Biochemist: The target is an Activator of Hsp90 ATPase homologue 1/2-like C-terminal domain-containing protein from Leifsonia: MASLTVERVVAAPPQRVWRAFADPVALASWFWPPRLETDARVEAVPGGELRIRSEVADLGVSGRVSDVDEGRMLATSWRWDGEDHETAVTIELVPDDGGTRVVVRQDGFPDERATADHVTGWNDCLDRLVATA

The starting design is a 63-residue minibinder: MSEEEREREELKELLKKIREEYIKLEEFLDFIMVVARLADGDFEEIMAFLREELEEVRRRRRR

Backbone model:
Amino acid sequence: MASLTVERVVAAPPQRVWRAFADPVALASWFWPPRLETDARVEAVPGGELRIRSEVADLGVSGRVSDVDEGRMLATSWRWDGEDHETAVTIELVPDDGGTRVVVRQDGFPDERATADHVTGWNDCLDRLVATA
Amino acid sequence: MSEEEREREELKELLKKIREEYIKLEEFLDFIMVVARLADGDFEEIMAFLREELEEVRRRRRR
Repeated sequence: MASLTVERVVAAPPQRVWRAFADPVALASWFWPPRLETDARVEAVPGGELRIRSEVADLGVSGRVSDVDEGRMLATSWRWDGEDHETAVTIELVPDDGGTRVVVRQDGFPDERATADHVTGWNDCLDRLVATA
Repeated sequence: MSEEEREREELKELLKKIREEYIKLEEFLDFIMVVARLADGDFEEIMAFLREELEEVRRRRRR
């Protein structure tokens, strides 16, 4: 099993960055490129749903929130539509000189190729988050 | 159908073809990479990029 860590500093305070992950409208607005017309559901409480979907790409991910520390951390399972394999994602928000360091950890990949693909995916997503802050 | 709706349907159809090829190769995660790398930009440039991706993945399937 392999894991990743990807991080970016966002020029916004942690509570604002928290809403980018915990508010479904905000999450949908930056996660994937706009042409994909993303929909999202997220209920940031233990047992809450995570769902991110693009009908345009026929691409989706589902998860179940496992742990929440409001403004600081969101942990969820992560499974792509059509795939059996499930990973665990932890998003941590660390104050950093008036901004926020967003740290994404994901564990449980079946191999290093899957890990590398997700590293690239998270880097693209987080670059979009940084640009929208 | 508006031009925007036509462009959306063309994009959707091309992505479906690419997705199917990656599924046949058992490389679905590589399809996610194609999606993640789509830029905001001119529709024709995006379609040209995706057509090249489709040709490349089809070449790999024959291998």

Where does it sit?

Structural biologist: Its first helix runs past the target's R35, E37 and V56 to D58. Its second meets the target's L59, W80, E83 and helical residues from R113 to D124. All structures and binding outcomes here are computed, not measured.

Biochemist: Would E to P at position 7, F to L at 31 and L to F at 38 hurt binding?

Structural biologist: Yes, they're predicted to hurt badly. Binder L38 rests against target P33 and L36, while E7 and F31 only graze the target. The variant has no reliable placement. Proline may disrupt the first helix, but the mutations can't be separated.

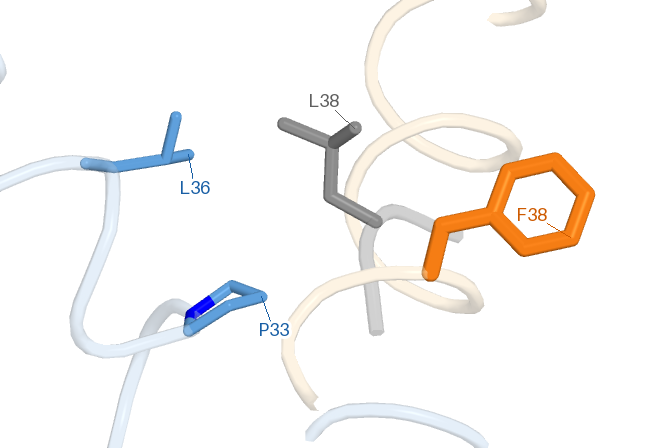
L to F at position 38, with the old side chain gray, the new one orange, and target P33 and L36 blue. Dashes in these pictures mark polar contacts in a single prediction; the text goes by what most predictions agree on, which may be fewer bonds.

Biochemist: Would L to Q at position 29 with I to P at 46 outcompete the starting design?

Structural biologist: No, it's expected to lose heavily. Binder L29 lies against target A114, D117 and H118, and I46 against target R35. The variant's position is uncertain; lost hydrophobic contact and a proline inside a helix are both plausible causes.

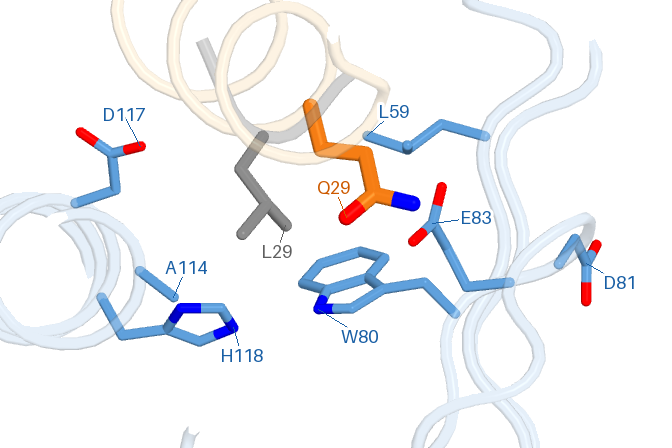
L to Q at position 29, overlaid on the earlier pose near target A114, D117 and H118.

Biochemist: If we make E to R at position 4 and L to Q at 25, do we lose affinity?

Structural biologist: No, we're predicted to gain it, making this the best design so far. Neither position touches the target consistently before or after, so contacts don't explain the gain.

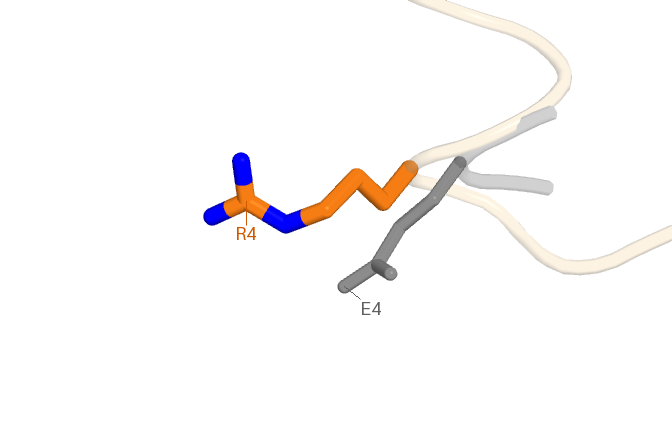
E to R at position 4, with no target residue close enough to show.

Biochemist: Would F to R at position 28 and I to L at 46 weaken binding?

Structural biologist: Yes, that's the prediction. Arginine forms a salt bridge with target E83 but gives up phenylalanine's contact with target L59, while position 46 still meets target R35. The charge pair may not compensate for the ring.

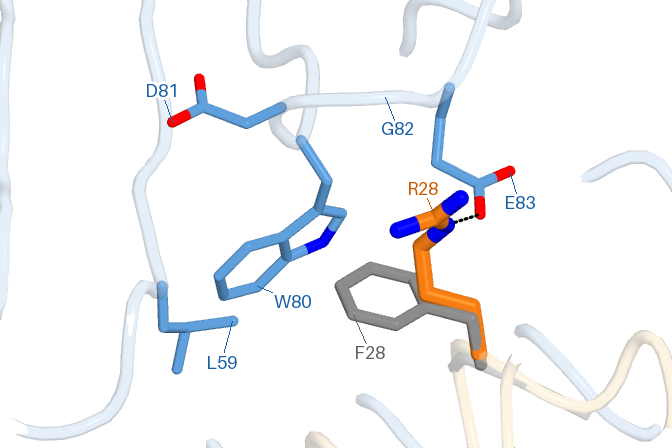
F to R at position 28, near target L59, W80 and E83.

Biochemist: Would F to Q at position 28 alone outcompete the best design so far?

Structural biologist: No, it's expected to lose. Glutamine hydrogen-bonds to the target's D81 backbone but leaves its L59 and E83. This single mutation suggests the site prefers a broad hydrophobic side chain.

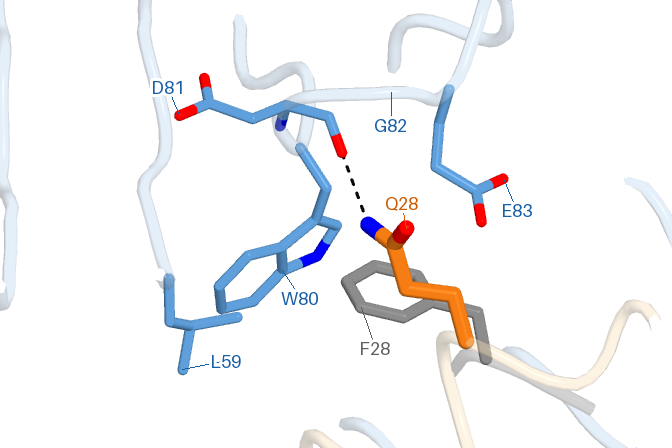
F to Q at position 28, near target L59, D81 and E83.

Biochemist: Do we lose affinity with R to Q at position 8 and R to Y at 19?

Structural biologist: Yes, predicted affinity falls sharply. Binder R8 and R19 form salt bridges with target E37 and D58, respectively, and the variant can't be placed confidently. Neutral replacements probably remove useful anchors.

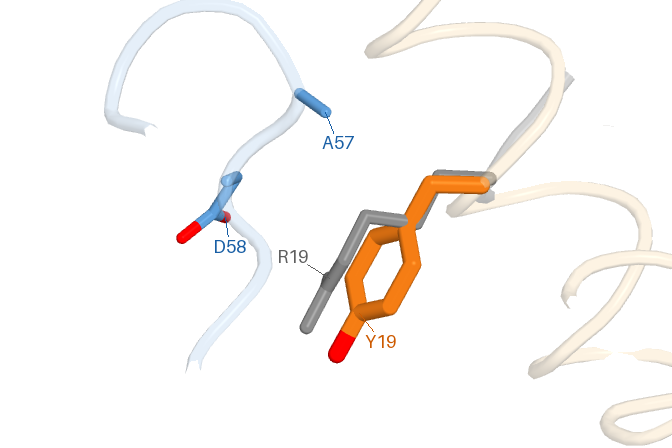
R to Y at position 19, overlaid on the earlier pose beside target A57 and D58.

Biochemist: Would R to Y at position 8 and L to F at 29 hurt?

Structural biologist: Yes, severely, in the prediction. Tyrosine still touches target E37 but loses the salt bridge. Phenylalanine keeps target W80 and H118 and adds A114 and D117. The lost charge may matter, or the ring may fit poorly.

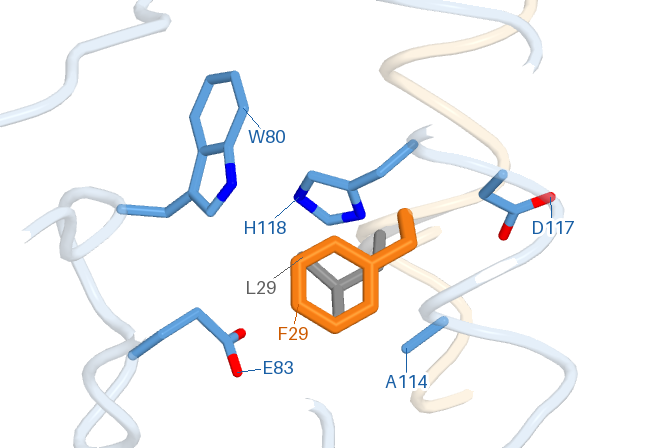
L to F at position 29, near target W80, A114, D117 and H118.

Biochemist: Would A to M at position 36 outcompete the best design so far?

Structural biologist: Yes, it's predicted to, and it carries forward. Alanine sits against target T120 and D124, whereas methionine reaches target W32. A larger hydrophobic side chain seems to suit that aromatic surface.

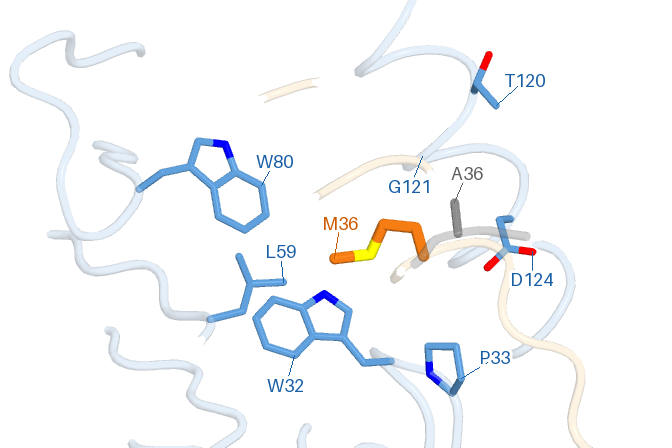
A to M at position 36, near target W32, T120 and D124.

Biochemist: If we make K to T at position 12, do we lose affinity?

Structural biologist: No, predicted affinity is about the same. Both side chains touch target V56, so lysine's charge seems dispensable. Without a gain, the design stays as it is.

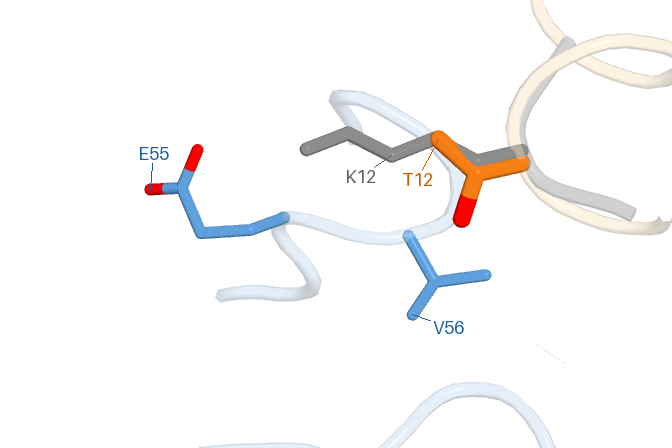
K to T at position 12, beside target E55 and V56.

Biochemist: Would K to T at position 12 together with M to I at 36 hurt?

Structural biologist: No, it's predicted to help, and both mutations carry forward. Threonine only brushes target V56. Isoleucine keeps target W32 and adds G121, and its backbone hydrogen-bonds to target R128. Since threonine alone is neutral, isoleucine probably supplies the gain, perhaps through its compact, branched shape.

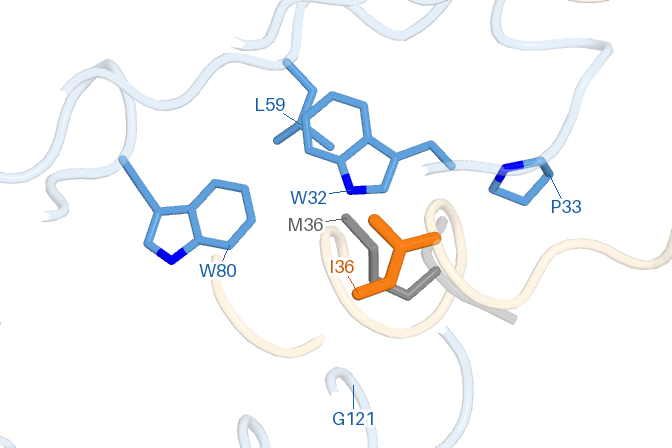
M to I at position 36, near target W32 and G121.

Biochemist: Would G to D at position 41 outcompete that design?

Structural biologist: Plausibly not; they look evenly matched in the prediction. Either residue in this loop only skims target R35, and aspartate forms no salt bridge. Glycine stays.

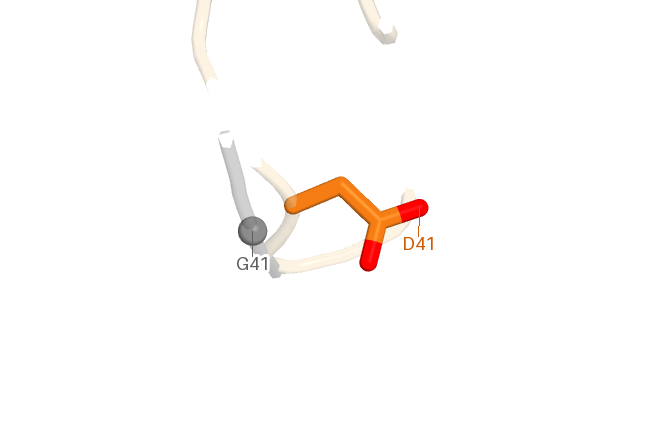
G to D at position 41, with no target residue close enough to show.

Biochemist: Do L to Q at position 29 and I to Y at 36 cost affinity?

Structural biologist: Yes, predicted affinity drops steeply. Position 29 still meets target A114. Tyrosine touches target W80, G121 and C125, but the W32 contact and the hydrogen bond to R128 disappear. It may be too bulky, though glutamine could share the blame.

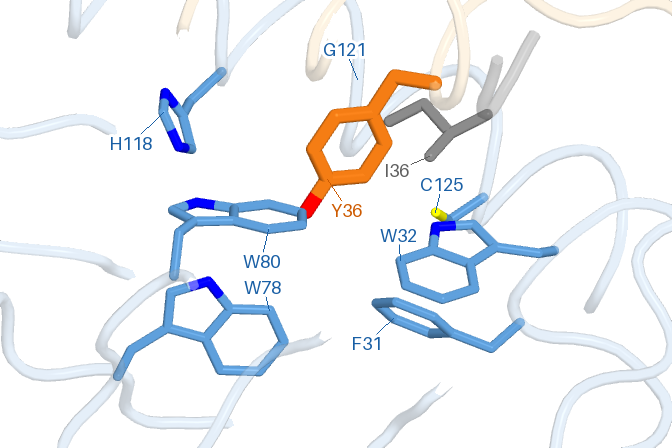
I to Y at position 36, near target W32, W80, G121 and C125.

Biochemist: Would E to D at position 7 and R to H at 8 hurt binding?

Structural biologist: Yes, they're predicted to hurt greatly. The shorter aspartate loses a salt bridge to target R35, and histidine replaces the one to target E37 with a hydrogen bond. Both reach and charge appear to matter here.

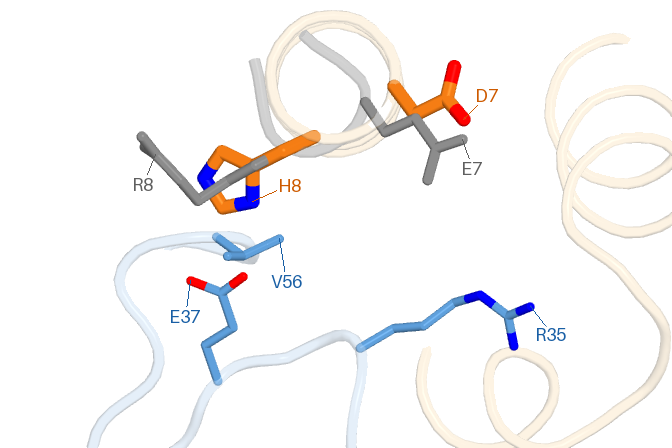
R to H at position 8 and E to D at 7, near target R35, E37 and V56.

Biochemist: Would L to F at position 15, I to M at 32 and M to L at 33 outcompete the best design so far?

Structural biologist: Yes, they're expected to, and all three stay. On the target, phenylalanine adds L36 to V56 and A57, methionine keeps W80 but leaves L59, and leucine adds T120 to D117. Binder F28 also gains target L59 and W80. The hydrophobic fit may improve overall, but no single mutation can take credit.

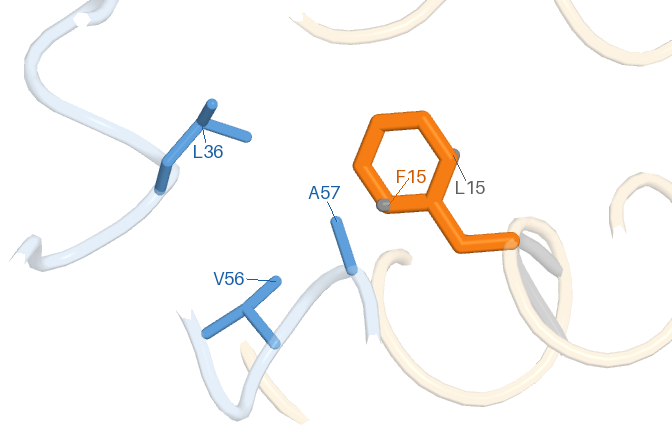
L to F at position 15, beside target L36, V56 and A57.

Biochemist: If we make F to H at position 31 and L to M at 38, do we lose affinity?

Structural biologist: Yes, the predicted loss is large. Binder F31 lightly touches target A57 to L59, and L38 leans on target P33. No dependable arrangement emerges for the variant, so the cause is unclear.

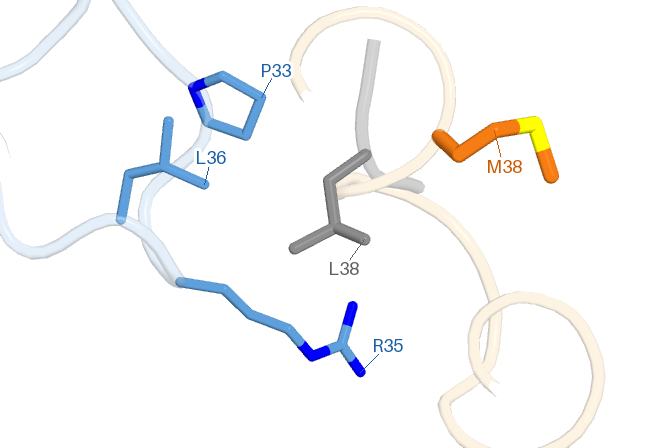
L to M at position 38, near target P33, R35 and L36.

Biochemist: Would F to Y at position 28 and I to M at 36 hurt?

Structural biologist: Yes, predicted binding is far weaker. Tyrosine keeps target E83 but loses L59 and W80; methionine keeps target G121 but loses W32 and R128. Giving up contact with both tryptophans may explain it.

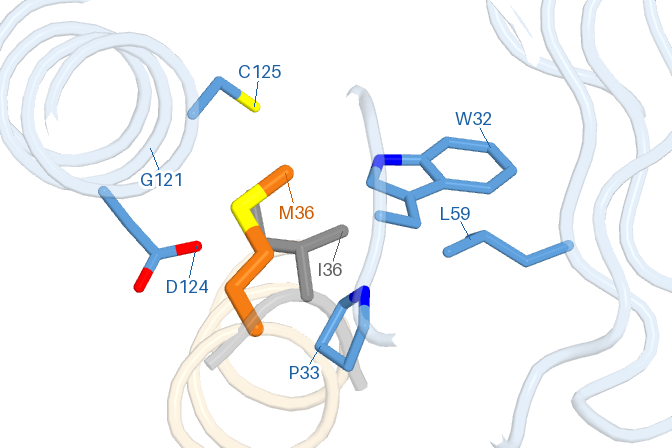
I to M at position 36, near target W32 and G121.

Biochemist: Would D to S at position 30, I to M at 36 and D to E at 40 outcompete the best design so far?

Structural biologist: No, that variant is expected to lose. Serine trades a salt bridge with target R113 for hydrogen bonds to R113 and D117. Methionine meets target W32, P33 and L36 but loses G121 and R128. Glutamate moves from target P34 to P33 and pairs with R128. The whole binder shifts, losing other salt bridges, which may outweigh the new contacts.

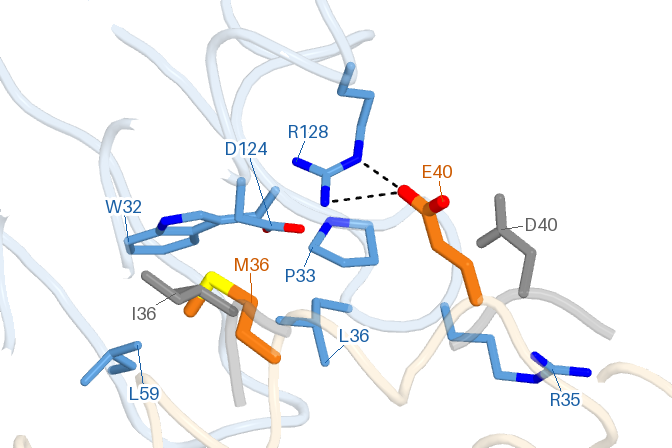
I to M at position 36 and D to E at 40, near target W32, P33, L36 and R128.

Biochemist: Do we lose affinity with T to G at position 12 and F to H at 28?

Structural biologist: Yes, predicted affinity falls a long way. Glycine retains little of threonine's contact with target V56, and histidine loses target L59 and W80, only grazing E83. A smaller, more polar ring probably covers that patch poorly, and glycine may loosen the helix.

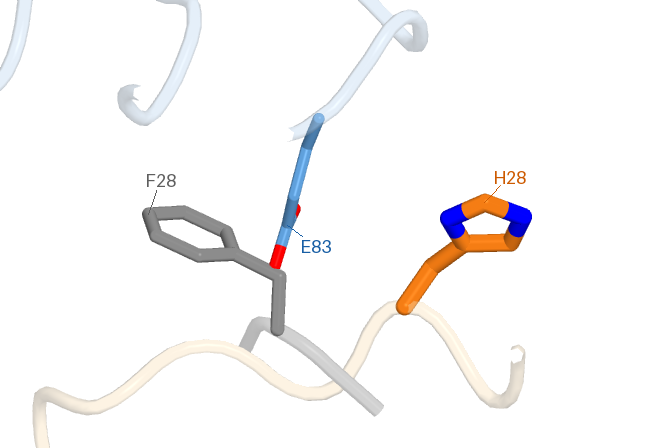
F to H at position 28 near target E83, with the old binder overlaid on the new pose.

Biochemist: Which design is best overall?

Structural biologist: The one carrying R4, T12, F15, Q25, M32, L33 and I36. It's predicted to bind far better than the start, with a confidently modelled interface: MSEREREREELTELFKKIREEYIKQEEFLDFMLVVIRLADGDFEEIMAFLREELEEVRRRRRR

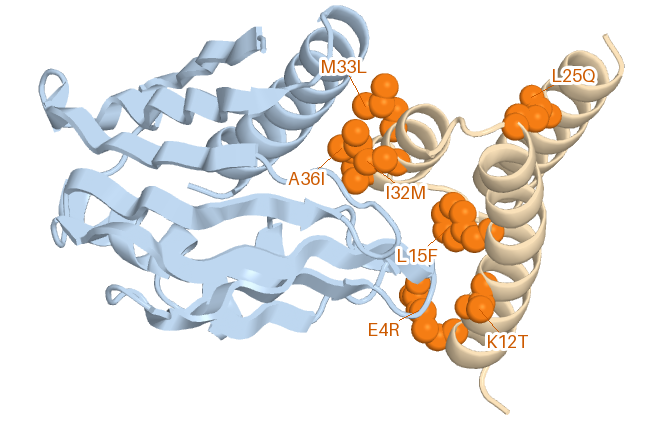
The final complex, with the target pale blue, the binder pale orange and side chains that differ from the start as orange spheres.

Biochemist: So what does this target want from a binder?

Structural biologist: The predictions favor a hydrophobic center with complementary charges around it. The clearest preferences are binder F28, against target L59 and W80, and a medium-sized hydrophobic residue at position 36, preferably isoleucine, against target W32. Binder F15, M32 and L33 help as a group, with L11, L29, V35 and L38 extending the contact. Around them, binder E7, R8 and R19 pair with target R35, E37 and D58, respectively. Positions 12 and 41 tolerate threonine and aspartate, respectively.

The predictions argue against polar replacements for binder F28. Less certainly, because those mutations come in combinations, they disfavor shortening or neutralizing the first helix's charged anchors, proline within helices, tyrosine at position 36, and disturbing binder L29, F31 or L38.